The target is a Roadblock/LAMTOR2 domain-containing protein from Halobacteria, possibly a single domain of it: MSSSELLEFLEETAGKYHRGTVRYDGANTDVLYLRDDLREELMLSQIDQMLTRLRPEASSKEERSFPFGDLHTTVRAFDEAIILHFPIGHDRGVVVSLASETAQNLNTFIGECTRRIQG

The starting binder is a 121-residue nanobody, numbered sequentially along the chain: DVQLQESGGGSVQAGGSLTLSCTASGLIFGNSFMGWYRQAPGKERELIATIITGGNTSYKDSVQGRFIITRDNTGDNTKSTVTLQMNRLKPEDTAVYYCNTYQFGTSQVTWGQGTRVTVSS

Structure prediction before any mutation:
């Protein structure tokens, strides 16, 4: 398992722009990192709501029928955040949140994260 | 429902140390945030230290380096004890300290009853 490699990579490449990283496995949620300013109750509630919505979308049958190979990552870009969701198995995955300033070299960054999660 | 048991407050001279403890039970299988807020007389309640199930911590600048939060989980993480070691206490640390939990999945928030800490000059 490469959670420490992923966290090292995120610190090196995103630094203060790394907002958080969460790993889930069924009902089990493991918050690996959360930036200090995001630990207040209201923000925790919003993060939890987002995670609850992301889990069902990981295995959409319609997306698996697309002629693009396997879906490895979904990206949600907001004004202040980019949310990367890496489904890695049945009801298992990783969610990485970044500040929107990190959009440069997006393909390279996503590839490095995927490698460390799936390792 | 999550239940909290707090202990450890009291009075101490400036420069002294105190340890607060908080045990949460009834946690749903999985991850939670646990931490400490404090409320000084006439002030708003402020978050001062947090720790997640996996051990990652965060501290407010005013306590960084003086306060140490640690967490011990039992079994499948349905029960956790969090300890706040408060060193080099200052009169400005005088407050009621509240243990707090946030349970992911259920969005359940639980607050302790509060533990008074008084630091005299």

The site spans the target's Ala27 to Leu51. Strand residues, including Val31, Leu32 and Tyr33, lead through a loop bearing Asp36 and Arg39 into a helical stretch with Glu41, Leu44 and Asp48.

All structures and outcomes here come from prediction, and real binding may differ. Each round builds on the baseline, the best design so far. Initially this is the starting nanobody, which cannot be placed on the target with confidence.

## Round 1: positions 57 and 104

With leucine in place of both Thr57 in CDR2 and Phe104 in CDR3, the binder is predicted to perform worse than the baseline. One replacement removes a hydroxyl and the other an aromatic ring. Neither design docks reliably, so contacts cannot explain the decline.

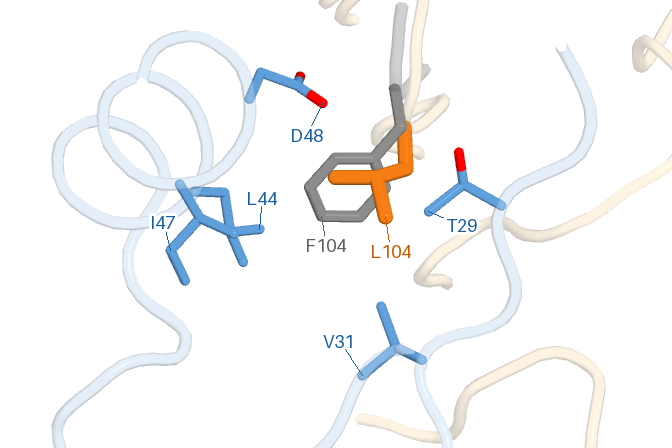
Leucine in place of Phe104 near Val31, Leu44 and Asp48, with the old side chain gray, the new one orange and target residues blue, as in all close-ups. Throughout, dashed lines are the polar contacts of just the one model drawn; the text goes by what most predictions agree on, which may be fewer bonds.

## Round 2: position 50

Tyrosine in place of Thr50 in CDR2 weakens the modelled complex. A large ring may be hard to accommodate here, though there is no dependable pose to confirm that. Threonine stays.

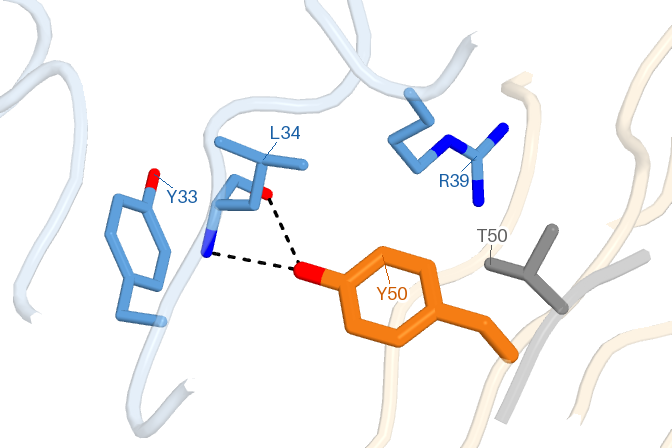
Tyrosine in place of Thr50, with the target's Tyr33, Leu34 and Arg39.

## Round 3: position 102

In the variant with threonine in place of Tyr102 in CDR3, the predicted interaction is weakened. Threonine keeps a hydroxyl but lacks the ring's reach and surface, either of which might matter. Placement remains uncertain, and tyrosine is kept.

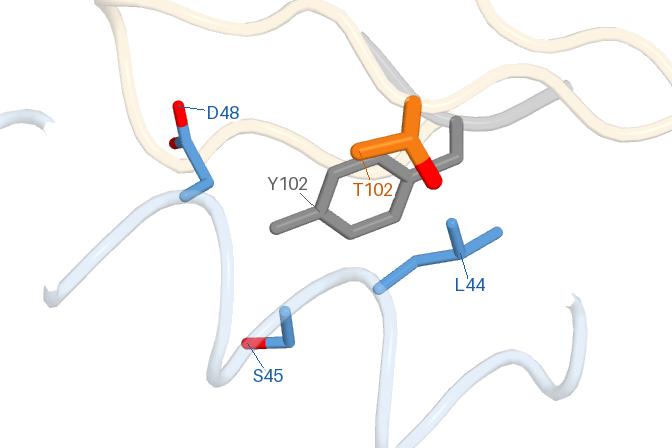
Threonine in place of Tyr102, with the target's Leu44, Ser45 and Asp48.

## Round 4: positions 52 and 56

With lysine in place of Ile52 and tyrosine in place of Asn56, predicted binding deteriorates. CDR2 gains both a positive charge and a bulky ring, and without a settled pose their effects cannot be traced. Both are dropped.

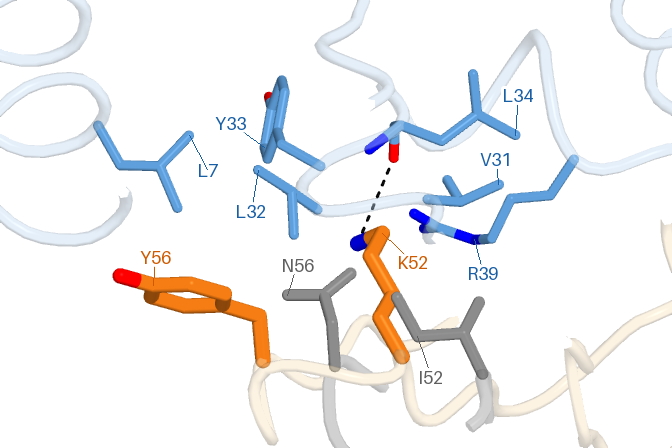
Lysine in place of Ile52 and tyrosine in place of Asn56, with the target's Val31 to Leu34 and Arg39.

## Round 5: positions 57 and 104

Carrying alanine in place of both Thr57 and Phe104, the binder is expected to attach less firmly. Again no reliable pose emerges. Like leucine, alanine does worse than the original pair, but either position could be responsible. The starting design remains the baseline.

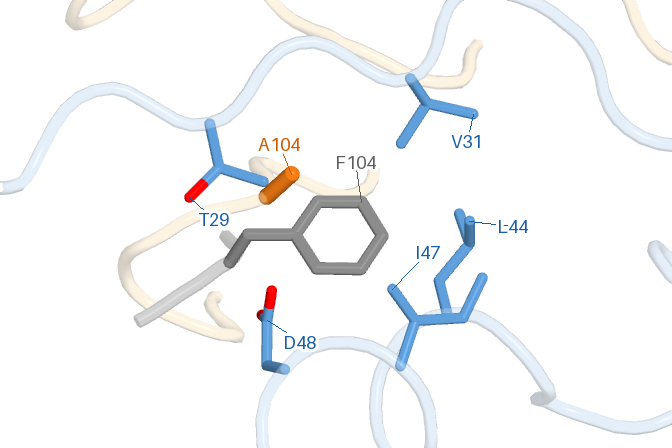
Alanine in place of Phe104, with the target's Val31, Leu44 and Asp48.

## Round 6: positions 52 and 109

For the binder with leucine in place of Ile52 and serine in place of Val109, predicted association is favored over the baseline. A credible pose now appears. In CDR2, Leu52 rests against the target's Val31, Tyr33 and Arg39. In CDR3, Ser109 lies against the target's Glu41 and hydrogen-bonds to it.

Leucine branches farther from the backbone than isoleucine and may fit this largely nonpolar patch better, while serine offers a carboxylate the hydroxyl that valine lacks. Either could drive the gain, and both enter the baseline.

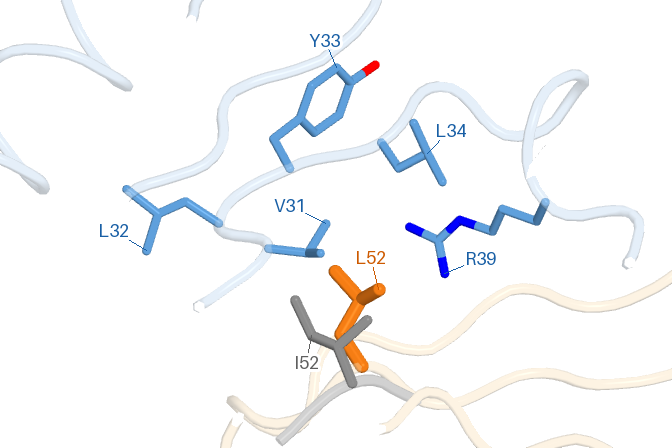
Leucine in place of Ile52, with the target's Val31, Tyr33 and Arg39.

## Round 7: positions 28 and 58

With histidine in place of Ile28 in CDR1 and tryptophan in place of Ser58 in CDR2, the binder is predicted to perform far worse. Ile28 only grazes the target's Asn28, whereas Ser58 hydrogen-bonds to the target's Asp36 and sits against Arg39. The variant has no reliable pose. Crowding that polar spot with tryptophan is the likelier cause, though histidine may contribute. Neither is kept.

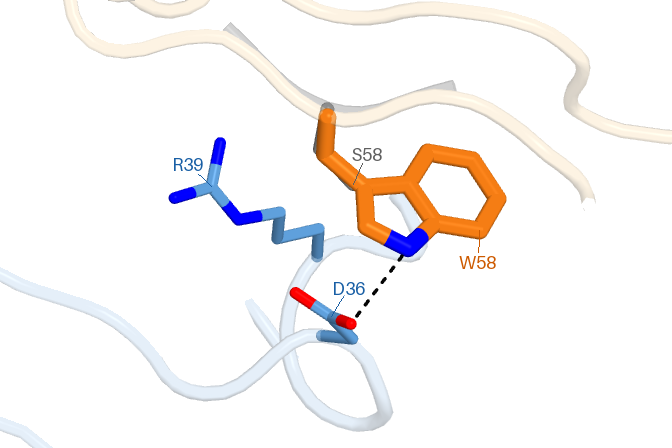
Tryptophan in place of Ser58, with the target's Asp36 and Arg39.

## Round 8: position 30

Threonine in place of Gly30 in CDR1 leaves the modelled complex about as stable as before. Glycine brushes the target's Thr29 and Asp30, and threonine adds only a faint touch on Asn28. This edge of the interface seems to accept a small side chain without profiting from it. Glycine stays.

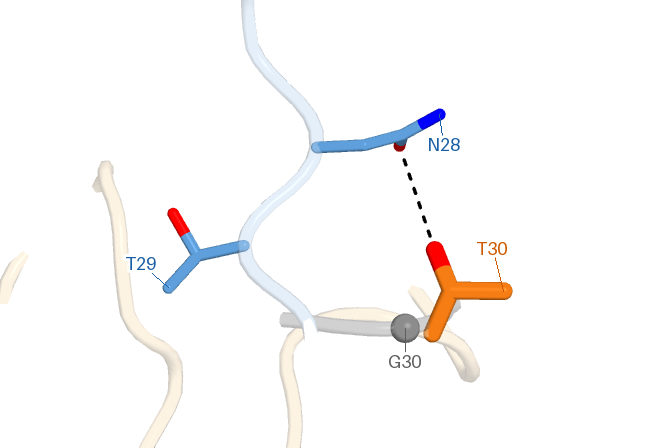
Threonine in place of Gly30, with the target's Asn28 and Thr29.

## Round 9: position 100

In the variant with aspartate in place of Asn100 in CDR3, the predicted interaction is greatly weakened. Asn100 makes only slight contact with the target's Glu41, yet with aspartate the pose becomes uncertain. The side chains are nearly the same size, which points to repulsion between neighboring carboxylates. Even a marginal contact can be sensitive to charge, and asparagine is retained.

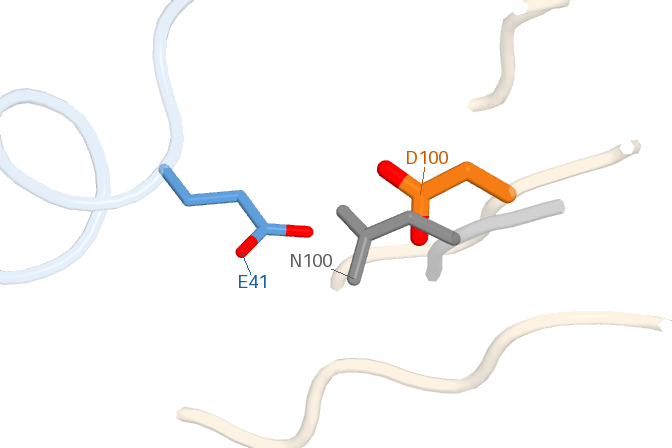
Aspartate in place of Asn100, with the target's Glu41.

## Round 10: positions 30 and 104

With phenylalanine in place of Gly30 and glycine in place of Phe104, predicted binding deteriorates sharply. In the baseline, Gly30 is peripheral, while Phe104 nestles among the target's Thr29, Val31, Leu44, Asp48 and Leu51. The variant no longer docks convincingly.

Emptying this largely hydrophobic patch would explain the loss, and fits rounds 1 and 5. However, Phe104 is never replaced alone, and a ring at position 30 could also interfere. The baseline stands.

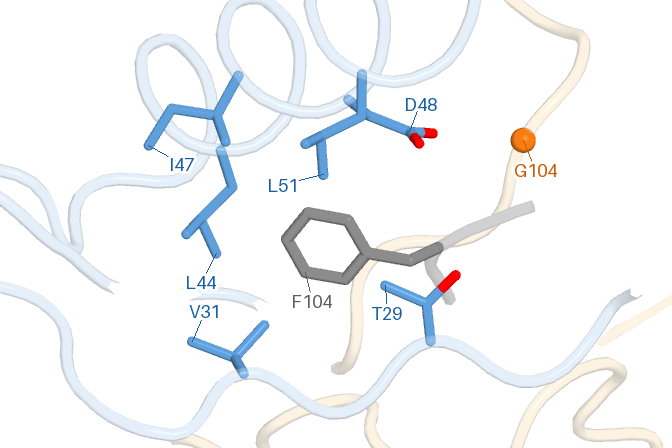
Glycine in place of Phe104, laid onto the baseline's pose, with the target's Thr29, Val31, Leu44, Asp48 and Leu51.

## Round 11: position 54

Carrying asparagine in place of Gly54 in CDR2, the binder is expected to attach more firmly. Glycine has no consistent contact with the target, while asparagine hydrogen-bonds to the backbone of the target's Leu32. A short amide suits a strand with an available backbone group, and the new bond plausibly accounts for the gain. Asn54 joins the baseline.

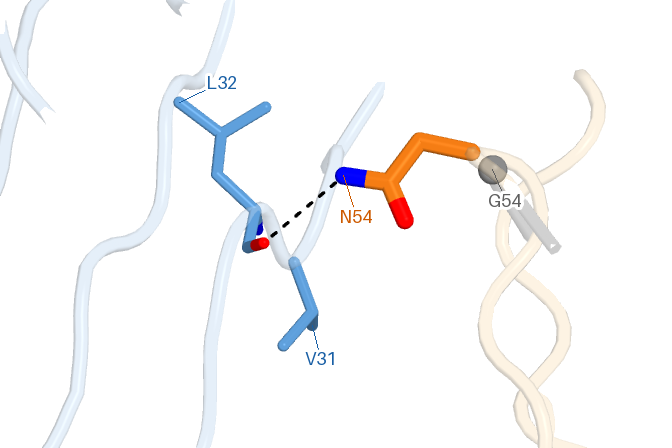
Asparagine in place of Gly54, with the target's Val31 and Leu32.

## Round 12: positions 33 and 107

For the binder with isoleucine in place of Phe33 in CDR1 and glycine in place of Ser107 in CDR3, predicted association is favored over the baseline. Phe33 lies against the target's Leu34, Arg39 and Leu44, and isoleucine keeps only Arg39 and Leu44. Glycine gives up serine's hydrogen bond to the target's Asp48.

These losses do not explain an improvement. The binder's Leu52 does pick up packing against Arg39, a contact also seen in round 6, so the smaller Ile33 may let its neighbors settle. Both replacements are carried forward.

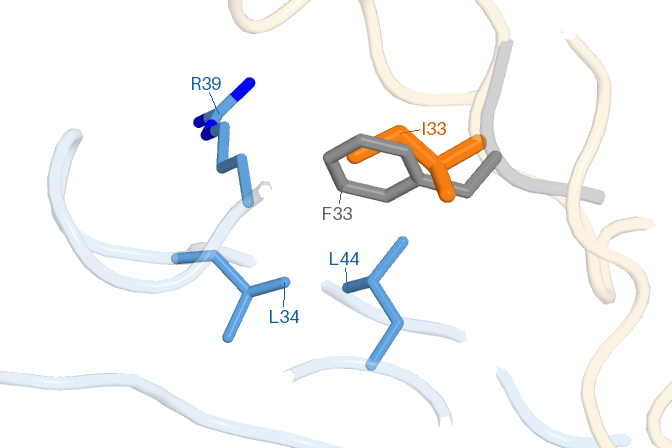
Isoleucine in place of Phe33, with the target's Leu34, Arg39 and Leu44.

## Round 13: positions 52 and 105

With serine in place of Leu52 and isoleucine in place of Gly105 in CDR3, the binder is predicted to perform far worse, and its placement becomes unreliable. Serine is probably too small and polar to cover the target's Val31, Tyr33 and Arg39 as leucine does. Gly105 hydrogen-bonds through its backbone to the target's Asp48, an approach that a branched side chain could obstruct. Either change might suffice, and both are discarded.

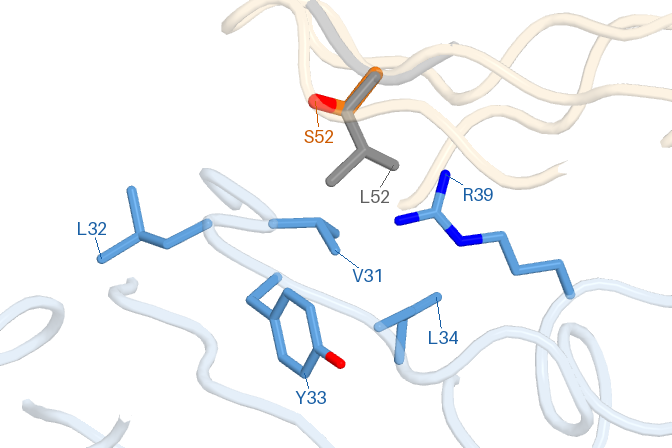
Serine in place of Leu52, laid onto the baseline's pose, with the target's Val31, Tyr33 and Arg39.

## Round 14: position 50

Serine in place of Thr50 leaves the modelled complex roughly as strong as before. It keeps the hydrogen bond to the target's Arg39 but loses threonine's packing against that residue. Together with the tyrosine result in round 2, this suggests that a small hydroxyl-bearing side chain is what counts. Threonine remains.

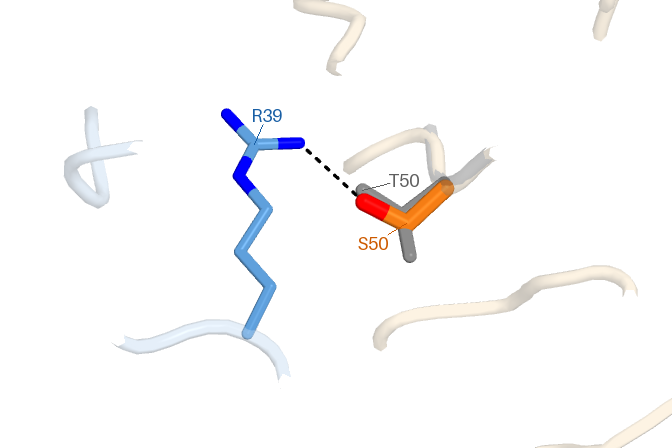
Serine in place of Thr50, with the target's Arg39.

## Round 15: positions 56 and 109

In the variant with glutamine in place of Asn56 and valine in place of Ser109, the predicted interaction is much weaker. Glutamine keeps asparagine's hydrogen bond to the target's Arg39, adds another from its own backbone, and reaches the target's Tyr33 and Leu32 backbone. Valine still touches the target's Glu41 but cannot hydrogen-bond to it.

Elsewhere, the binder's Tyr37 and Trp111 lose their contacts with Glu41, and its Asn31 loses packing against the target's Asn28. Weakened anchoring at Glu41 would agree with round 6, although the longer glutamine could also shift the binder. Neither replacement is kept.

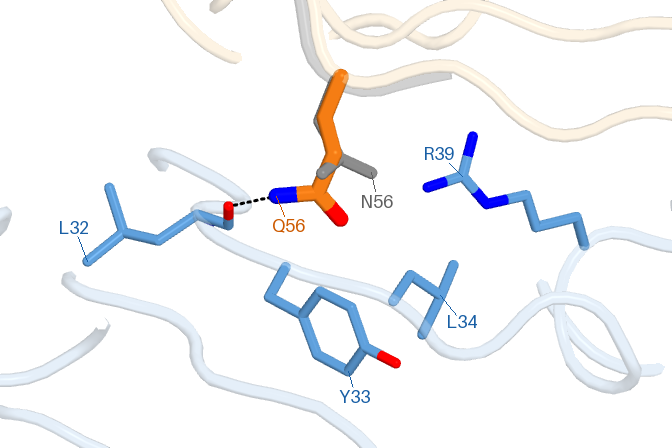
Glutamine in place of Asn56, with the target's Leu32, Tyr33 and Arg39.

## Round 16: positions 57 and 107

With alanine in place of Thr57 and serine in place of Gly107, predicted binding persists essentially unchanged. Either residue at 57 merely skims the target's Arg39. Ser107 hydrogen-bonds to the target's Asp48 through side chain and backbone, where glycine hardly reaches it, yet brings no evident benefit.

Unless the two effects cancel, both positions are tolerant. That would point to Ile33 for the gain in round 12 and Phe104 for the loss in round 5. The baseline is unchanged.

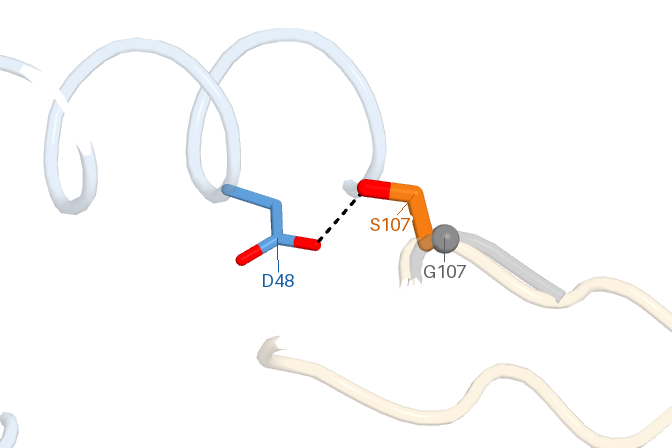
Serine in place of Gly107, with the target's Asp48.

## What this target wants

The best design is the one from round 12: DVQLQESGGGSVQAGGSLTLSCTASGLIFGNSIMGWYRQAPGKERELIATILTNGNTSYKDSVQGRFIITRDNTGDNTKSTVTLQMNRLKPEDTAVYYCNTYQFGTGQSTWGQGTRVTVSS

It differs from the start by Ile33, Leu52, Asn54, Gly107 and Ser109. Its predicted binding is far better, with moderate confidence in the interface.

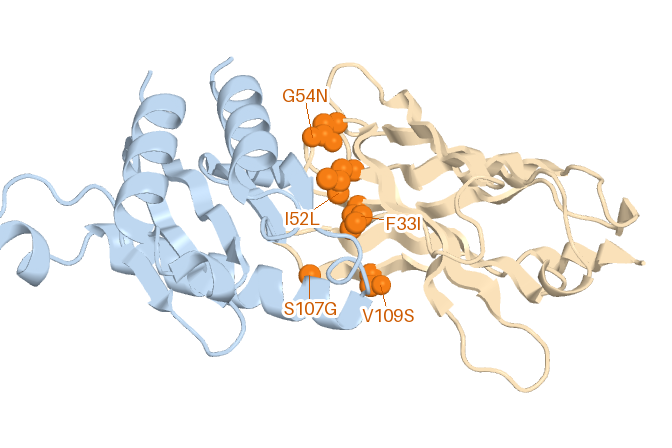
The final complex, with the target pale blue, the binder pale orange and side chains that differ from the start as orange spheres.

The predictions favor a hydrophobic center, with the binder's Phe104 against the target's Val31 and Leu44, Tyr102 against Leu44 and Asp48, and medium aliphatic side chains at 33 and 52 beside Arg39.

Around it they favor compact, neutral hydrogen-bonding groups. The binder's Thr50 (or serine) and Asn56 meet the target's Arg39, Ser58 meets Asp36, Asn54 meets the Leu32 backbone, and Ser109 meets Glu41. The binder's Gly105 offers its backbone to Asp48. Its Asn31, Tyr37, Leu47 and Trp111 also contact the target but are untested, while positions 30, 57 and 107 appear to tolerate small substitutions.

The clearest things to avoid are a negative charge at 100, a bulky ring at 50 and shrinking Tyr102. Paired replacements also argue, less certainly, against removing Phe104, putting serine or lysine at 52, enlarging 56, 58 or 105, and losing the hydroxyl at 109. Extra hydrogen bonds do not by themselves ensure better predicted binding, so each needs weighing against what the rest of the interface loses.